# A nanobody against a helix-hairpin-helix domain

A tryptophan on one helix is the landmark of this site, with several binder side chains gathered around its broad indole ring. It belongs to our target, a helix-hairpin-helix DNA-binding motif class 1 domain-containing protein from Gammaproteobacteria.

Target sequence: MAGTVKKRAKVKNTSSLETIEGVGPKRRQMLLKYMGGLQGLRNASVEEIAKVPGISQGLAEKIFWSLKH

Starting binder, a 118-residue nanobody (VHH): QVQLVESGGGLVQPGGSLRLSCAASGFTFSKYLMTWVRQAPGKGPEWIAVIFGNGSYDRTDSTKGRFTISRDNAKNTLYLQMTSLKPEDTALYYCAKRSYRRNGKEYRGPGTQVTVSS

Predicted starting complex, target first:
Amino acid sequence: MAGTVKKRAKVKNTSSLETIEGVGPKRRQMLLKYMGGLQGLRNASVEEIAKVPGISQGLAEKIFWSLKH
Amino acid sequence: QVQLVESGGGLVQPGGSLRLSCAASGFTFSKYLMTWVRQAPGKGPEWIAVIFGNGSYDRTDSTKGRFTISRDNAKNTLYLQMTSLKPEDTALYYCAKRSYRRNGKEYRGPGTQVTVSS
């Protein structure tokens, strides 16, 4: 899947879960629940993110990058 | 040990094109996201593009769509296709691999110089 910079919601180091392609309301809620909030998620490894129900390895990589970049 | 070696830089006129390459070894290349970063003289590093293990990618708005990241997992090689080059693109370009662990470090190559000048 090739992505483009068509919808830019990337503001560095801000709250941005809802801006990540593939992260809708359900996935956002699950990520925050399983990681203990945004700070826990921001600090998580790719492996930890990928263990959240509904989160594939590929999506975990995107979340990881978006929150640490 | 992780090793990244960039090539393909050089002197090019405004409006020109270059393809940068990054040869990777010492890790399972296909499993990791990879990035291109540039650093112009007197400036801090600027992220250019990221490509994920599944082949999807994203890129900075600042280059206005002129640069495209790609990868060839069979050759353990990362690419940056640069077009419509401008003098402000003059910089040292390097690729980087980030550890997927908590507090993991970033590995980068020595970079390849791109100079855009008449």

Binding has not been measured, so every structure and outcome here is a computed prediction. Numbering is sequential along each chain and follows no antibody scheme.

At the start, binder residues Leu33, Thr35, Trp47, Val50 and Phe52 surround that tryptophan, target Trp65. From the binder's CDR3 loop, Arg98, Tyr100 and Arg102 reach target Phe64, Val46 and Glu48, respectively. Each mutant is compared with the parent, meaning the best design so far.

## p.Leu33Phe

With p.Leu33Phe installed, the nanobody is predicted to be a superior binder. In CDR1, leucine meets only target Trp65, whereas phenylalanine also reaches Phe64. Bridging two aromatic side chains plausibly outweighs the loss of a backbone hydrogen bond from binder Gly53 to target Glu61. This mutant becomes the parent.

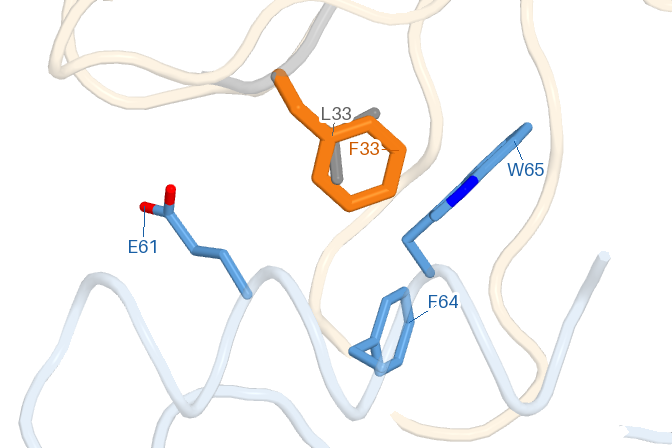
The p.Leu33Phe edit, with the old side chain gray, the new one orange, and target Glu61, Phe64 and Trp65 blue. Each close-up shows one of several predicted models, with close polar atoms joined by dashes; the text counts only contacts that most of the models share.

## p.Phe33His

In the modelled complex, p.Phe33His is a strongly affinity-reducing change. No reliable pose emerges. Histidine keeps a ring, but a smaller, more polar one that probably covers target Phe64 and Trp65 poorly. The parent keeps Phe33.

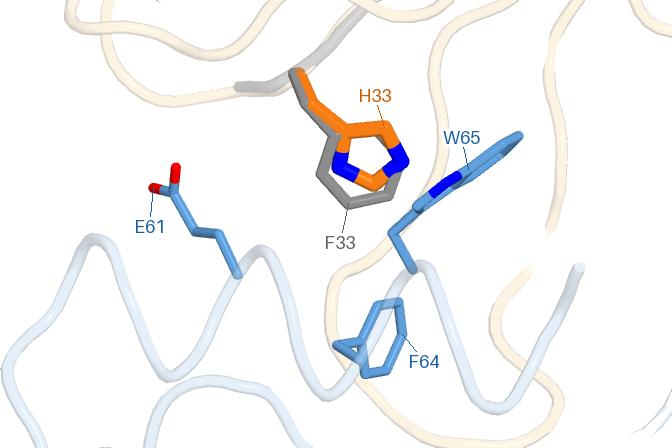
The p.Phe33His mutant laid onto the parent's pose, beside target Glu61, Phe64 and Trp65.

## p.Phe52Leu/p.Arg101Leu

The p.Phe52Leu/p.Arg101Leu change badly hurts predicted binding and is dropped. In the parent, CDR2 Phe52 lies against target Glu61, Lys62 and Trp65, while CDR3 Arg101 only grazes target Ser45 and Phe64. Losing the ring is the likelier cause, but the pose is uncertain and neither edit is tested alone.

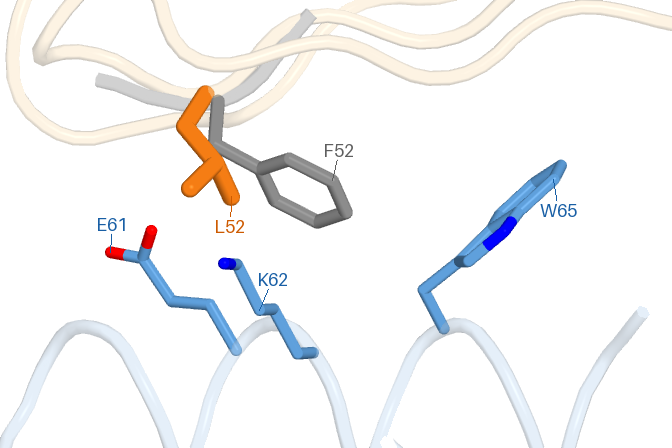
The p.Phe52Leu edit overlaid on the parent's pose, with target Glu61, Lys62 and Trp65.

## p.Phe33Ile

With p.Phe33Ile in place, we expect a far inferior binder. The mutant cannot be placed with confidence. Isoleucine is hydrophobic, but its branched shape may fail to span target Phe64 and Trp65 as a flat ring does. The parent stands.

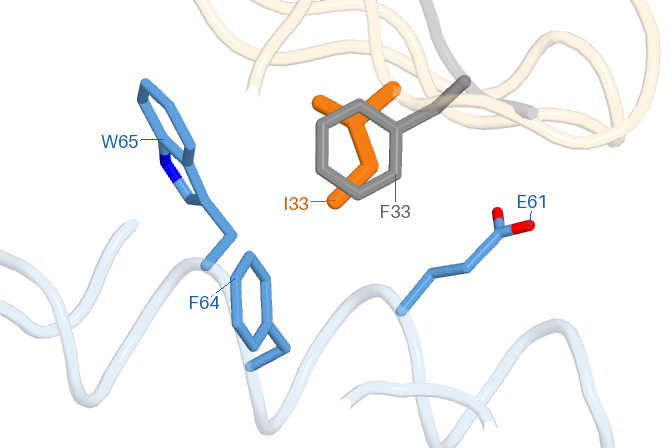
The p.Phe33Ile edit near target Glu61, Phe64 and Trp65.

## p.Arg98Glu

For the complex, p.Arg98Glu is computed to be sharply affinity-reducing, and it is rejected. Binder Arg98 rests against target Phe64 and Lys68. An acid near lysine might look attractive, yet no dependable pose results. Arginine's length and flat guanidinium group may supply packing that glutamate cannot.

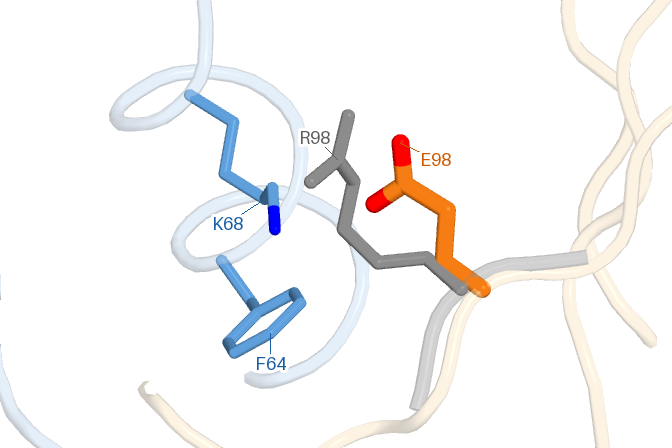
The p.Arg98Glu edit beside target Phe64 and Lys68.

## p.Arg102Tyr

The p.Arg102Tyr change greatly harms predicted binding. Arginine contacts target Ala44 and forms a salt bridge with Glu48; tyrosine instead touches and hydrogen-bonds to target Asn43. Binder Gly53 regains its backbone bond to target Glu61, but these gains apparently cannot replace the charge pair. Arg102 stays in the binder.

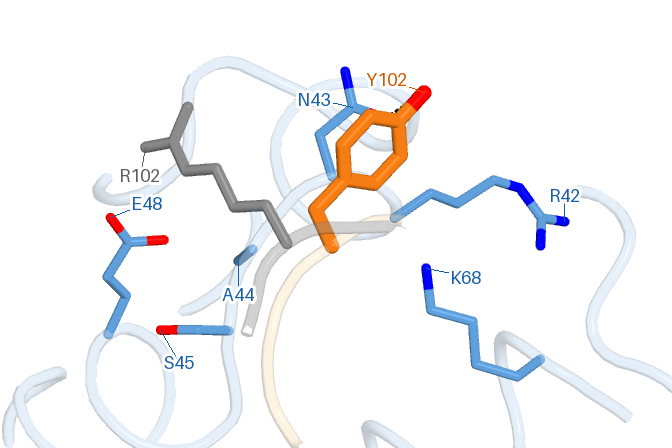
The p.Arg102Tyr edit among target residues including Asn43, Ala44 and Glu48.

## p.Tyr100Ser

Carrying p.Tyr100Ser, the binder is predicted to be much inferior. The parent's Tyr100 sits against target Val46 and Glu61, hydrogen-bonding to Glu61 and, backbone to backbone, to Val46. Serine could in principle keep the backbone bond, so the lack of a settled pose suggests that the large side chain matters. The tyrosine is retained.

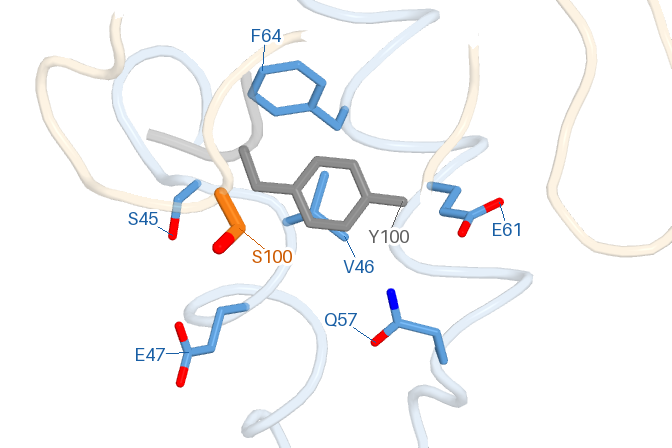
The p.Tyr100Ser edit, with target Val46, Glu61 and Phe64 among its neighbours.

## p.Phe52Glu/p.Arg98Trp

The p.Phe52Glu/p.Arg98Trp mutant is modelled as severely affinity-reducing and is set aside. Glutamate removes a ring from target Trp65 and brings negative charge near target Glu61, while tryptophan may crowd target Phe64 and Lys68. Either could contribute, and there is no trustworthy pose to consult.

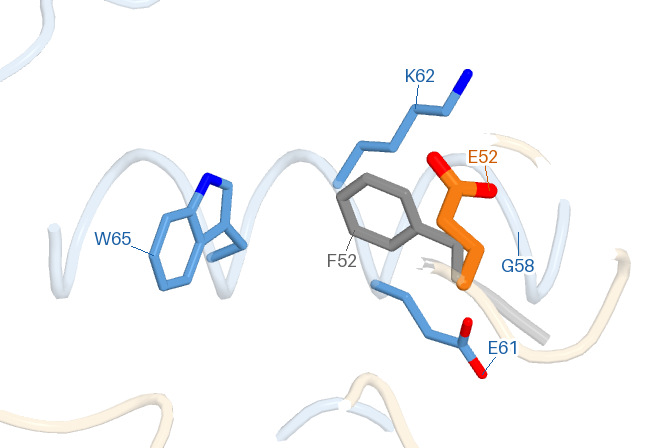
The p.Phe52Glu edit superposed on the parent's pose, near target Glu61, Lys62 and Trp65.

## p.Val50Ile/p.Phe52Gln

The p.Val50Ile/p.Phe52Gln change is expected to hurt binding greatly. Both CDR2 positions touch target Trp65 in the parent. Isoleucine adds bulk and glutamine replaces a ring with a polar amide, which together may spoil the fit around the indole. The pose is unresolved, and neither edit is kept.

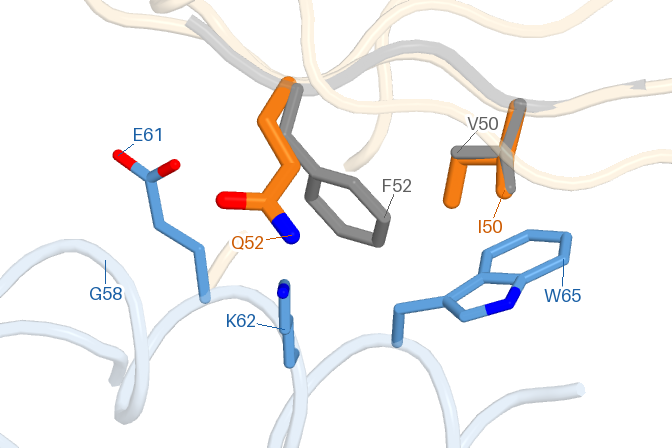
The p.Val50Ile/p.Phe52Gln mutant laid onto the parent's pose, facing target Glu61, Lys62 and Trp65.

## p.Tyr100Lys/p.Asn103Asp

With p.Tyr100Lys/p.Asn103Asp installed, the prediction is a far poorer binder, so the parent remains. Binder Asn103 has no steady target partner, which points suspicion at lysine: flexible and charged, it seems a poor substitute for a ring against target Val46. Without a reliable pose or separate edits, this is only an inference.

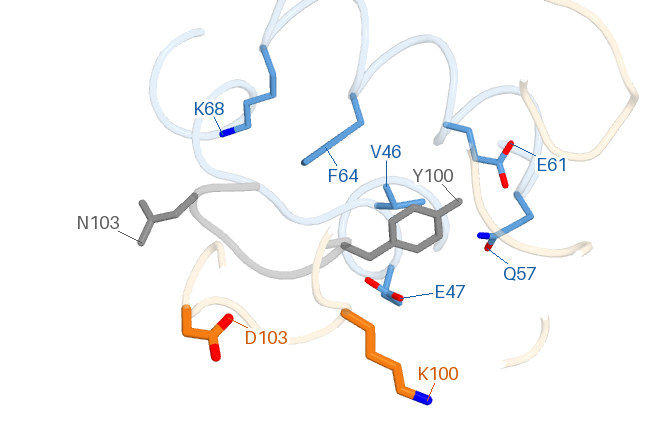
The p.Tyr100Lys/p.Asn103Asp edits, with target residues including Val46, Glu61, Phe64 and Lys68.

## p.Phe33Trp/p.Tyr100Lys

In the computed complex, p.Phe33Trp/p.Tyr100Lys is heavily affinity-reducing, and it is discarded. The ring against target Val46 is again missing, and no convincing pose appears. Tryptophan may be too large beside target Phe64 and Trp65, but this pairing cannot establish that.

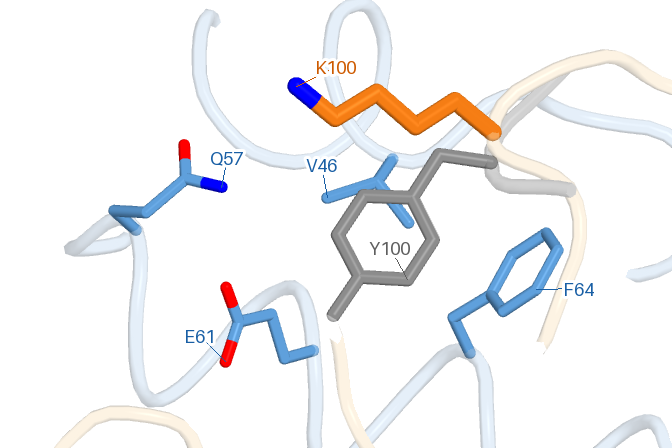
The p.Tyr100Lys edit overlaid on the parent's pose, with target Val46, Gln57, Glu61 and Phe64.

## p.Phe52Gln/p.Ser99Arg

The p.Phe52Gln/p.Ser99Arg change severely weakens predicted binding and is not adopted. Glutamine again removes an aromatic partner of target Trp65, while arginine adds bulk and charge where CDR3 Ser99 only brushes target Phe64. The pose is uncertain, but replacing binder Phe52 is a recurring feature of these poor pairs.

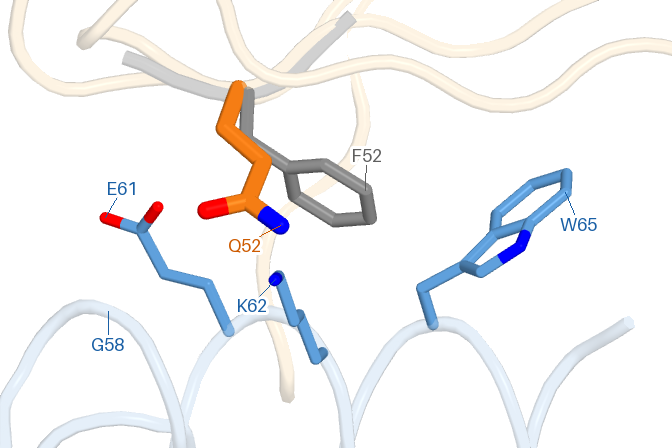
The p.Phe52Gln edit placed on the parent's pose, beside target Gly58, Glu61, Lys62 and Trp65.

## p.Phe33Lys

With p.Phe33Lys, the nanobody is expected to be a much worse binder. No clear pose is found. Burying a charge against target Phe64 and Trp65 probably costs more than nearby Glu61 can repay. The parent is unchanged.

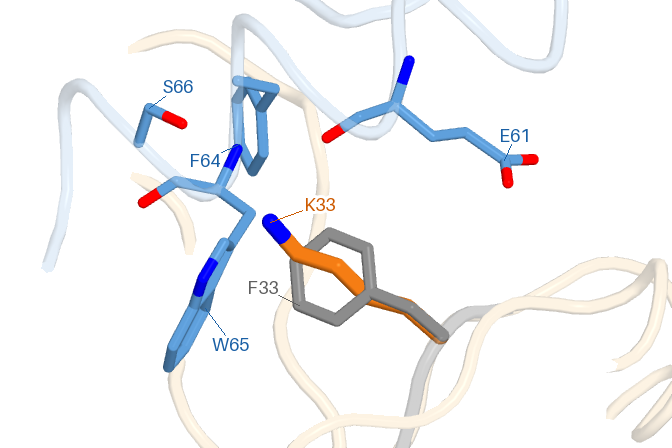
The p.Phe33Lys mutant superposed on the parent's pose, near target Glu61, Phe64 and Trp65.

## p.Gly53Arg/p.Arg101Ser

For the modelled complex, p.Gly53Arg/p.Arg101Ser is affinity-enhancing. Glycine in CDR2 hardly reaches target Glu61, whereas arginine lies against it and forms a salt bridge. Binder Ser101, like the arginine it replaces, only skims target Ser45 and Phe64.

Elsewhere, binder Phe33 takes over from Phe52 in contacting target Glu61, and binder Arg102 gains a backbone hydrogen bond to target Lys68. The new salt bridge is an appealing explanation, although neither edit is isolated. Both pass into the new parent.

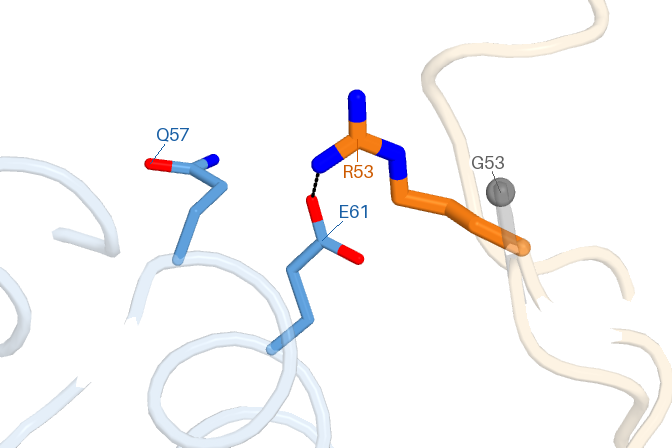
The p.Gly53Arg edit beside target Gln57 and Glu61.

## p.Asn54Asp

The p.Asn54Asp change helps predicted binding. Asparagine makes no lasting contact, but the similarly sized aspartate forms a salt bridge with target Lys62. Binder Arg53 and Asp54 now complement the adjacent charges of target Glu61 and Lys62, which likely explains the gain. This mutant becomes the parent.

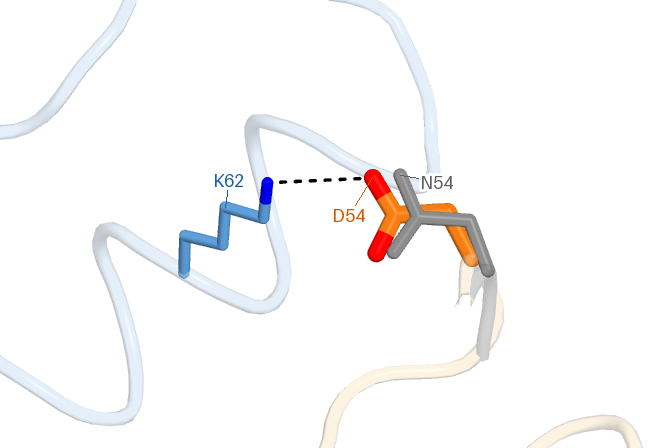
The p.Asn54Asp edit near target Lys62, with the old binder laid onto the new pose.

## p.Phe33Leu

With p.Phe33Leu installed, the binder is predicted to be inferior. Phenylalanine touches target Glu61, Phe64 and Trp65, whereas leucine keeps only Trp65. Binder Tyr100 picks up contact with target Phe64, apparently without making up the difference. The ring is thus preferred in two backgrounds, and it stays.

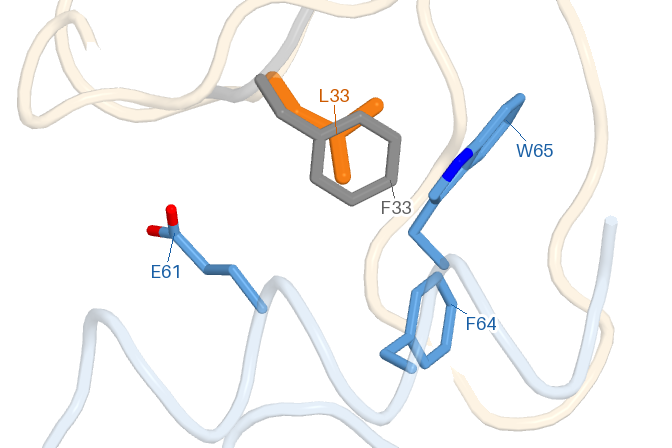
The p.Phe33Leu edit next to target Glu61, Phe64 and Trp65.

## p.Tyr57Asp/p.Arg102Ile

In complex with the target, p.Tyr57Asp/p.Arg102Ile is computed to be affinity-reducing. Binder position 57 has no steady contact in either form. Ile102 only grazes target Ser45 and Glu48, giving up arginine's packing, its salt bridge to Glu48 and its backbone bond to Lys68.

New contacts link binder Arg53 to target Gln57, binder Asp61 to target Lys7, and the backbones of binder Tyr100 and target Glu47. The losses plausibly outweigh them, though the edits are not separated. The parent is kept.

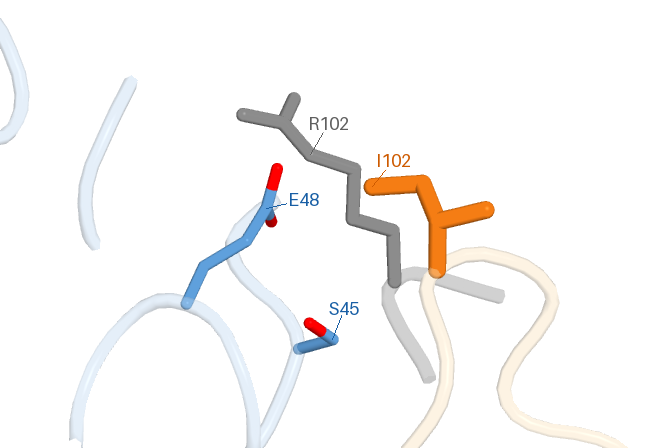
The p.Arg102Ile edit near target Ser45 and Glu48, with the old binder laid onto the new pose.

## The best design

The best design carries p.Leu33Phe/p.Gly53Arg/p.Asn54Asp/p.Arg101Ser. It is predicted to bind far better than the start, and its interface is modelled with confidence.

Final sequence: QVQLVESGGGLVQPGGSLRLSCAASGFTFSKYFMTWVRQAPGKGPEWIAVIFRDGSYDRTDSTKGRFTISRDNAKNTLYLQMTSLKPEDTALYYCAKRSYSRNGKEYRGPGTQVTVSS

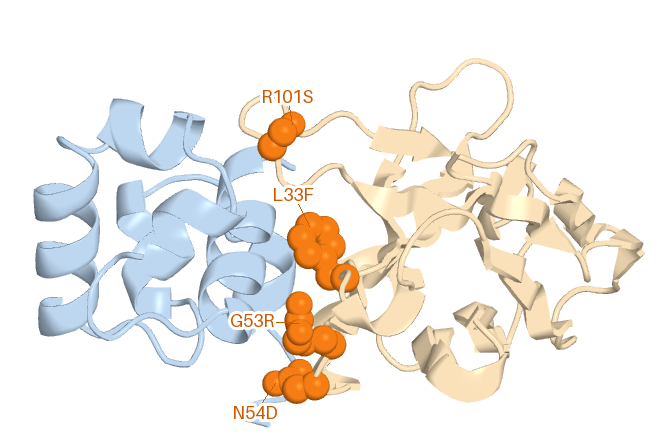
The whole final complex, with the target pale blue, the binder pale orange, and side chains that differ from the start as orange spheres.

## What this target wants

The predictions favor an aromatic core around target Phe64 and Trp65. Binder Phe33 spans both, while Thr35, Trp47, Val50 and Phe52 complete the surroundings of the indole. In CDR3, they favor the long Arg98 against target Phe64 and Lys68, and Tyr100, with its ring and backbone bond, at target Val46.

Around this core, they favor complementary charges: binder Arg53 with target Glu61, binder Asp54 with target Lys62, and binder Arg102 with target Glu48. Binder Ser56 also hydrogen-bonds to target Lys62, and framework Asp61 pairs with target Lys10, although no edit tests either.

The predictions argue against aliphatic, polar or charged replacements for binder Phe33, an acid at 98, a small side chain at 100, and giving up the salt bridge at 102. Replacing Phe52 also looks risky, though that evidence comes entirely from paired edits.